Mutating a nanobody against the phosphocarrier protein HPr

Target, HPr from Clostridiaceae: MVEWEYTIQDPEGLHARPASKLVMKAMKFSSDIRVSLYQNSADAKNILEVMALGAGRNDKILVRASGEDEEEALEAVKQVLAQENDLNP

Starting nanobody, numbered sequentially along the chain: EVQLVESGGGLVQAGESLRLSCAASGSDFSRLPYGWYRQPPGKQREGVAAISPGGKGFYAESVKGRFAISKANAKNTVYLQMNSLRPEDTAVYYCKVGIGPNEYWGQGTQVTVSS

Structure prediction before any mutation:
Amino acid sequence: MVEWEYTIQDPEGLHARPASKLVMKAMKFSSDIRVSLYQNSADAKNILEVMALGAGRNDKILVRASGEDEEEALEAVKQVLAQENDLNP
Amino acid sequence: EVQLVESGGGLVQAGESLRLSCAASGSDFSRLPYGWYRQPPGKQREGVAAISPGGKGFYAESVKGRFAISKANAKNTVYLQMNSLRPEDTAVYYCKVGIGPNEYWGQGTQVTVSS
Repeated sequence: MVEWEYTIQDPEGLHARPASKLVMKAMKFSSDIRVSLYQNSADAKNILEVMALGAGRNDKILVRASGEDEEEALEAVKQVLAQENDLNP
Repeated sequence: EVQLVESGGGLVQAGESLRLSCAASGSDFSRLPYGWYRQPPGKQREGVAAISPGGKGFYAESVKGRFAISKANAKNTVYLQMNSLRPEDTAVYYCKVGIGPNEYWGQGTQVTVSS
């Protein structure tokens, strides 16, 4: 089990575009991948749960991956979320 | 203790509408996300709609444009307006509050859509 803590930088938060990219990437891995905000822990492979978190700018989320490919899964998620920050000119 | 009670299910003809209600008690739910899920006969439970704490609704592709999720915080109630119902919408519909270890589910309400 591996974890990564990330503070959302996007002014619109974890909105439809980054959430869709996250879900599509997460589905490529067999690991259980969770995105947590406060007491809620969304399955990163479930777009409705990810969107319903309502994660906004400056929210601190915890990404947890657990499984045979957990390290690769977490690294892929990091790239998706960090690259969303780089898309803000 | 948290309790969720769904209501509004029933038997309808294709093309008709139903409005499901989910009344929550036992905690302050205004800051929690809600979802509607359904289990069609012989199939796994699937997500239908969700609403964020801020009130924004999200939908499965199969229901987008036909269903609308909303909530009334003063009543601790979340709704699912189901329009243009089809036989494939036949299922037990479940309300859920929260996501993950602190999530709570209702007992379900049957929706049956005849052709």

The site on HPr combined a helical patch (L48, E49, M51, A52, L53), strand residues (R34, N40, S41, R64) and loop residues (Q39, N46). All structures and binding effects here were computed, and none was measured. Each mutant was made from the best design so far, called the reference, and compared with it.

F58M with P101T was predicted to weaken binding sharply. In CDR2, F58 had rested on target M51 and A52, while P101 in CDR3 only grazed target S41. The mutant could not be placed reliably. Losing a flat hydrophobic ring may have mattered, but so may losing the rigid proline.

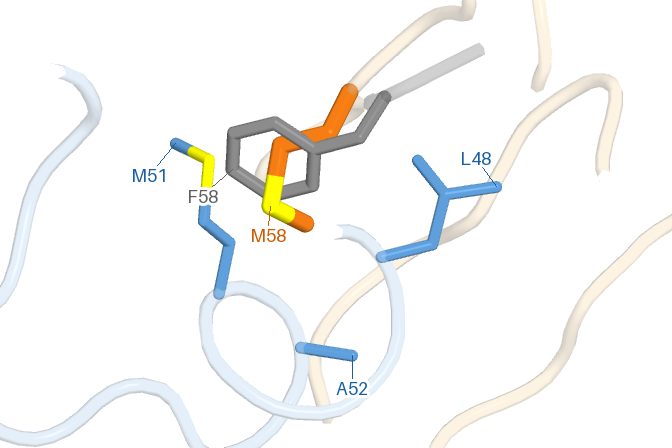
F58M near target L48, M51 and A52, with the old side chain gray, the new one orange and target residues blue. Dashes in these pictures mark polar contacts in a single prediction; the text counts only contacts that most of the models share.

S52V was predicted to diminish binding greatly. This CDR2 serine had sat against target A52, and with valine no dependable pose emerged. A branched side chain may have been too wide for so close an approach.

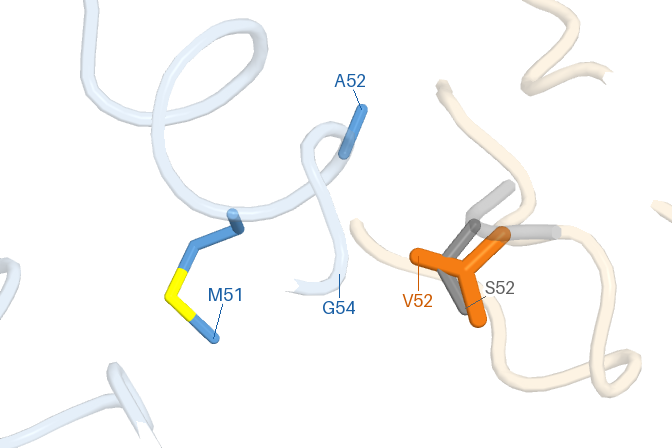
S52V near target M51, A52 and G54.

I51L with F58W was expected to be a weaker binder. Nanobody residue 51 lost its faint touch on target A52. The tryptophan kept target M51 but traded A52 for I47 and L48, while the nanobody's Y37 and A50 picked up target L48 and A52, respectively. The larger ring may have shifted the fit, although I51L could have contributed.

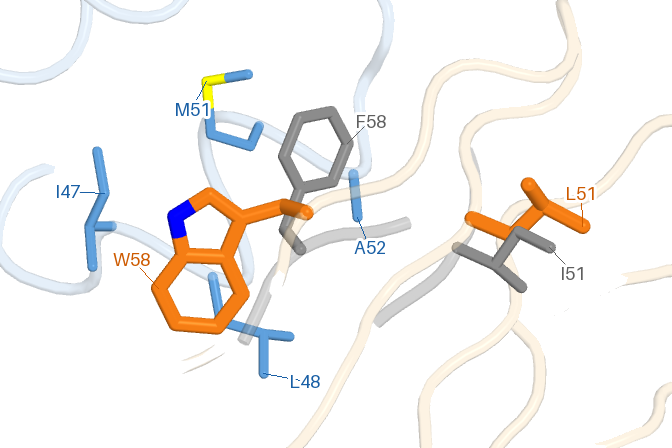
F58W and I51L with target I47, L48, M51 and A52.

S52V with K96N was predicted to weaken binding severely, and its pose was uncertain. Asparagine could not supply the charge behind the salt bridge from K96 in CDR3 to target E49. However, S52V had been very damaging alone, so the lysine's value remained unknown.

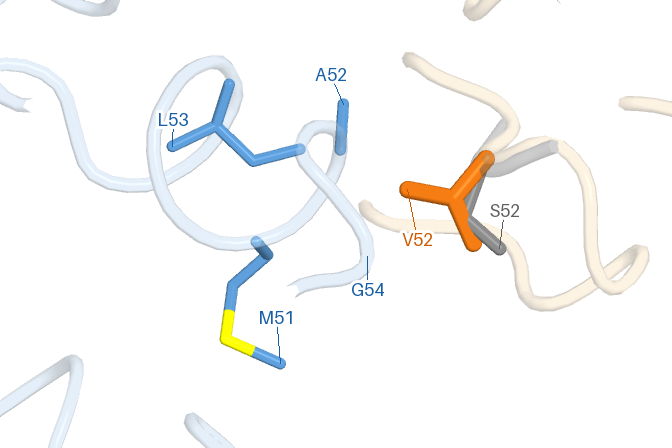
S52V, laid onto the earlier pose, near target M51, A52, L53 and G54.

G98S with E103D, both in CDR3, was predicted to strengthen binding and became the reference. G98 had hardly reached target N40, whereas serine lay against target S41. E103 had been near the like-charged target E49, whereas aspartate formed a salt bridge with target R34. Exchanging repulsion for attraction plausibly helped, but the wider interface also rearranged. The nanobody's R31 gained a backbone hydrogen bond to target N40, and framework Y37 gained hydrogen bonds to target N46 and E49. Its I99 lost hydrogen bonds to target N40 and S41, along with contact with A42.

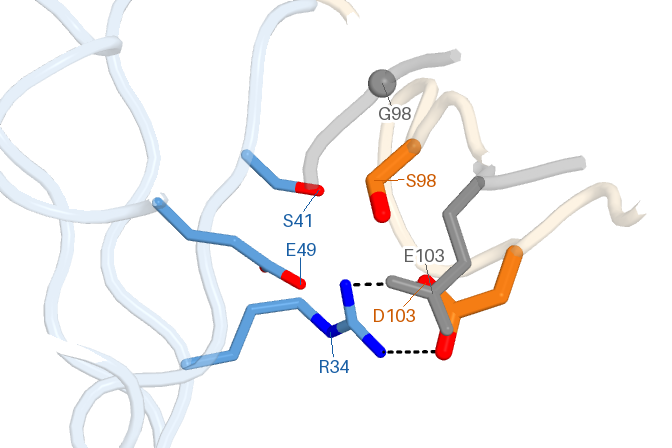
G98S and E103D near target R34, S41 and E49, with the old binder laid onto the new pose.

S98V was expected to be a much weaker binder. Serine had fitted against target S41, but the valine mutant had no trustworthy placement. Since glycine and serine both allowed a pose, I suspect space was limited.

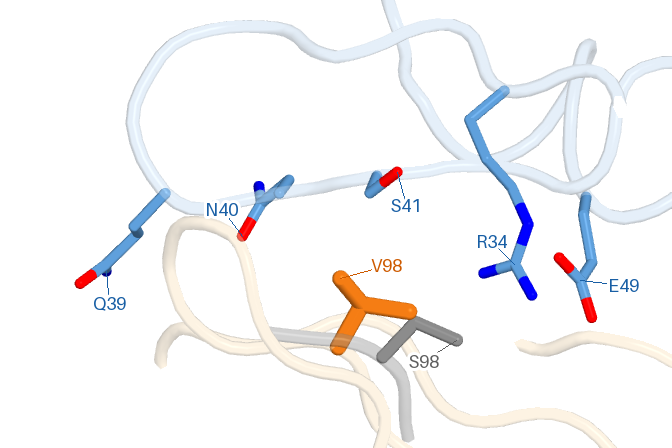
S98V near target R34, Q39, N40, S41 and E49.

R31D with L32P, in CDR1, was predicted to diminish binding markedly. Residue 31 lost its backbone hydrogen bond to target N40, and residue 32 only brushed N40 before and after. Either the charge reversal or proline's backbone constraint could have displaced the loop.

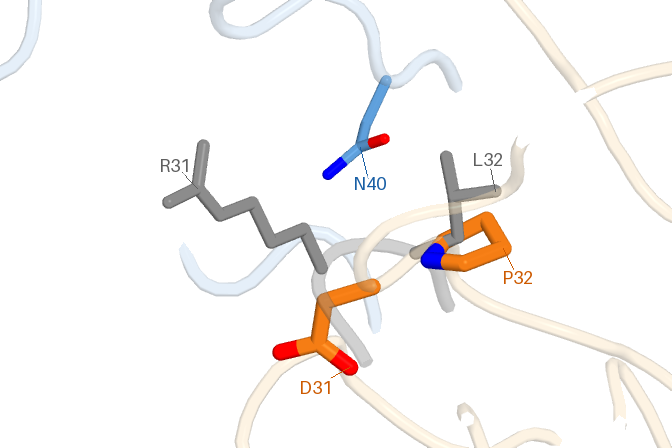
R31D and L32P beside target N40.

G100A with D103L was predicted to weaken binding greatly. In CDR3, the G100 backbone had hydrogen-bonded to target Q39 and S41, and D103 had paired with target R34. No reliable pose remained. Leucine could not form that salt bridge, which was one possible cause.

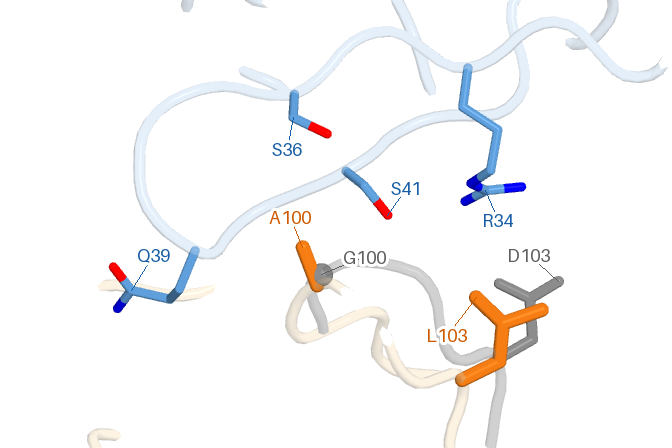
G100A and D103L near target R34, S36, Q39 and S41.

I51V with P101E was predicted to boost binding, and both mutations were carried forward. Nanobody residue 51 stayed at the fringe of target A52. Proline had merely skimmed target R34 and R64, but glutamate lay along R64 and formed a salt bridge with it. That charge pair was the likelier source of the gain.

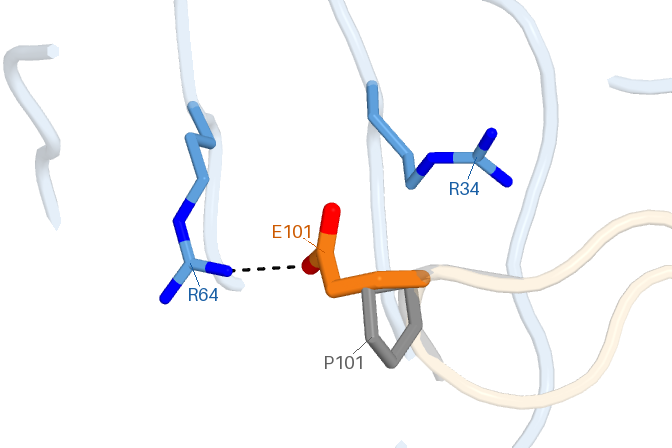
P101E with target R34 and R64.

V51R with F58Y was expected to be a far weaker binder. Arginine still only grazed target A52, tyrosine kept the contacts with target M51 and A52, and nanobody R31 lost its bond to target N40. These small differences did not explain so large a drop.

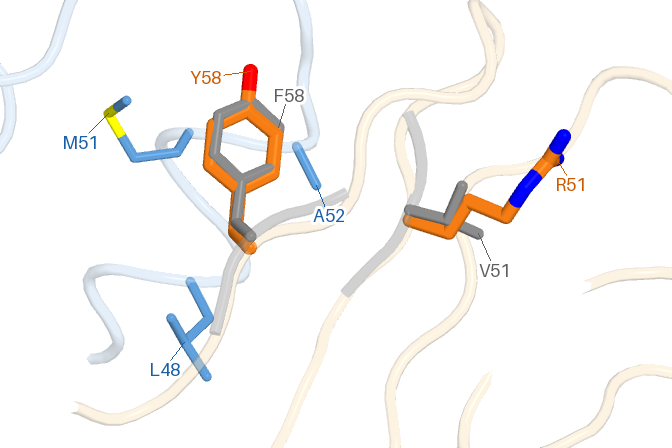
F58Y and V51R near target L48, M51 and A52.

E101W was predicted to weaken binding. Tryptophan lay against target R34 and R64, but the salt bridge to R64 was gone. This single mutation suggested that a negative charge served better here than a large aromatic surface.

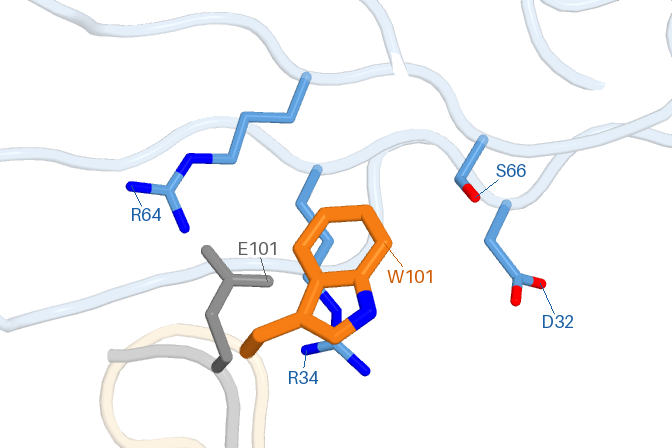
E101W near target D32, R34, R64 and S66.

P33H with D103M was predicted to diminish binding. In CDR1, P33 had touched target N40 and A52. Histidine kept both, reached target E49 and L53, and added hydrogen bonds with target N40 and S41. Methionine touched target R34 without the salt bridge. Elsewhere, nanobody S98 gained a hydrogen bond to that arginine, and Y37 stopped resting against target E49. The extra contacts apparently did not offset losing the charge, the proline or both.

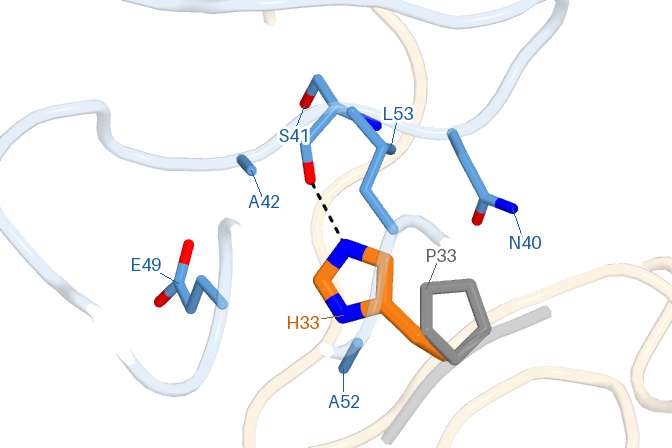
P33H near target N40, S41, A42, E49, A52 and L53.

L32R was expected to be a stronger binder and became the reference. Leucine had simply leaned on target Q39, whereas arginine hydrogen-bonded to both Q39 and N40. Nanobody S98 also gained a backbone-to-backbone bond with target S41. A long hydrogen-bond donor seemed better suited to these amides than a hydrocarbon.

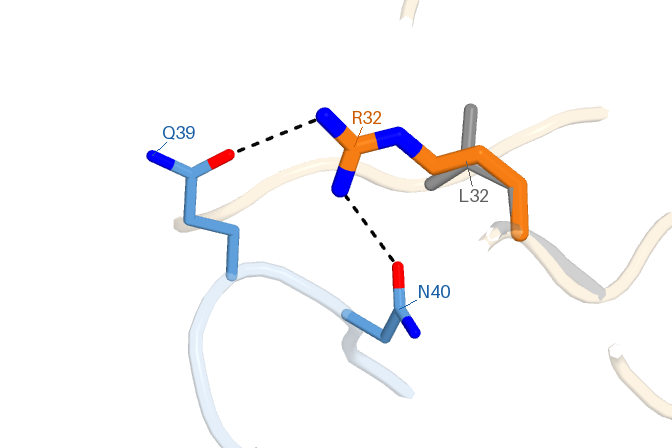
L32R with target Q39 and N40.

S52F with S98F was predicted to weaken binding drastically. The nanobody's serines had sat against target A52 and S41, respectively, and the mutant found no convincing pose. As with valine at each position, crowding was a reasonable explanation.

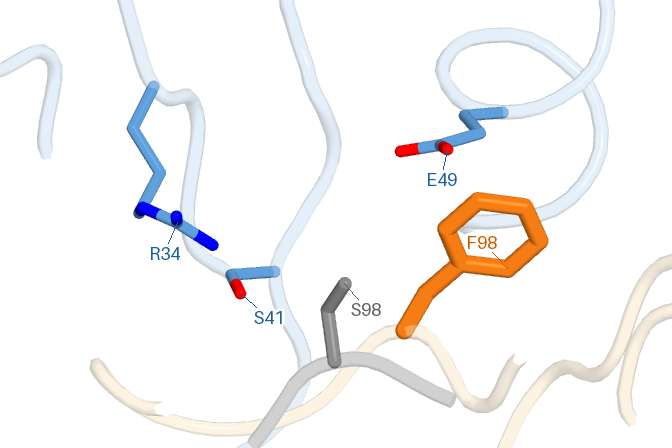
S98F, laid onto the earlier pose, near target R34, S41 and E49.

R32G with D103E was expected to be a much weaker binder. Glycine replaced the arginine's bonds to target Q39 and N40 with only a backbone bond to N40, while glutamate preserved the salt bridge to target R34. Nanobody R31 switched from target N40 to Q39, P33 left target N40, and S98 lost its backbone bond to target S41. The missing arginine was the more obvious suspect, though the longer acid may also have moved CDR3.

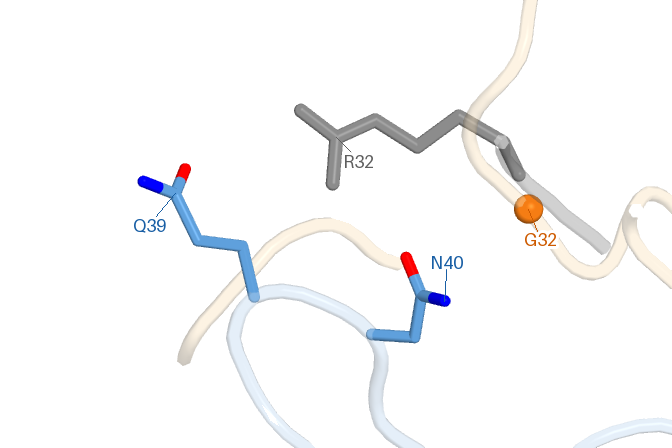
R32G beside target Q39 and N40.

G100L was predicted to leave binding about the same, so the reference stayed. Leucine retained the backbone bonds to target Q39 and S41, lost one to R34 and added contact with Q39. This tolerance suggested that D103L had caused the earlier drop with G100A.

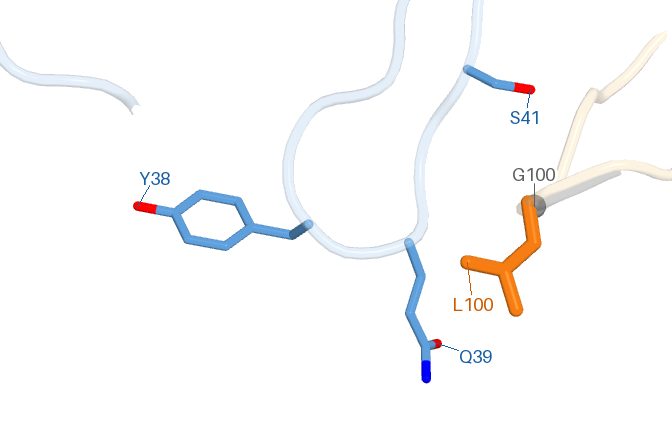
G100L near target Y38, Q39 and S41.

R31Y with Y59F was expected to bind much like the reference and was not kept. Tyrosine retained the backbone bond to target N40, and CDR2 residue 59 remained marginal to target L48. Nanobody R32 lost its bond to target Q39 at no evident net cost.

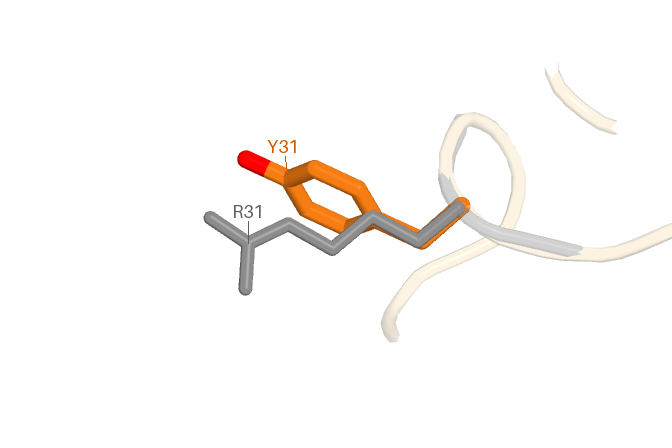
R31Y, with no target residue close enough to draw.

R31K with N102S was predicted to make little difference to binding and was also left out. Lysine kept the backbone bond to target N40, and CDR3 residue 102 still only skimmed target R34. A backbone interaction would explain why several side chains served at position 31.

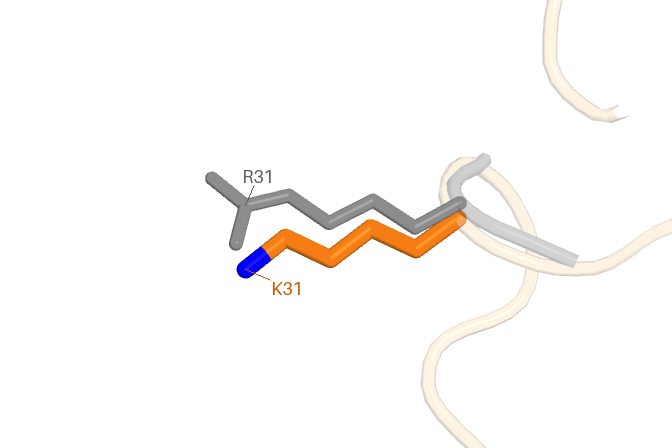
R31K, with no target residue close enough to draw.

The best design carried L32R, I51V, G98S, P101E and E103D. It had a confidently modelled interface and was expected to be a far stronger binder than the starting nanobody.

Final sequence: EVQLVESGGGLVQAGESLRLSCAASGSDFSRRPYGWYRQPPGKQREGVAAVSPGGKGFYAESVKGRFAISKANAKNTVYLQMNSLRPEDTAVYYCKVSIGENDYWGQGTQVTVSS

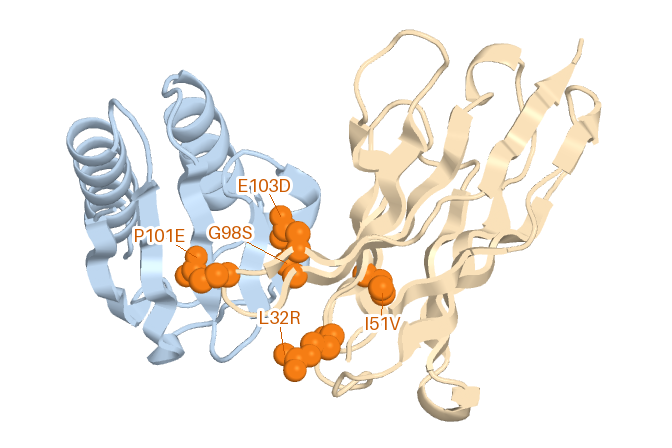
The final complex, with the target pale blue, the nanobody pale orange and side chains that differ from the start as orange spheres.

Overall, the predictions favored matching the target's charges and amides: nanobody E101 against target R64, D103 against target R34, and R32 donating hydrogen bonds to target Q39 and N40. The nanobody's K96 and Y37 also engaged target E49, and its P33, A50 and F58 covered the hydrophobic helical patch, though none was tested alone. Nanobody positions 31 and 100 worked mainly through the backbone and tolerated some substitution.

The predictions also favored small side chains at nanobody positions 52 and 98, where even valine was costly. Along with bulk there, the thing to avoid was trading the acids at 101 and 103 for hydrophobic residues. Every mutant that replaced F58 also fared worse, always with a second mutation, so phenylalanine remained the cautious choice.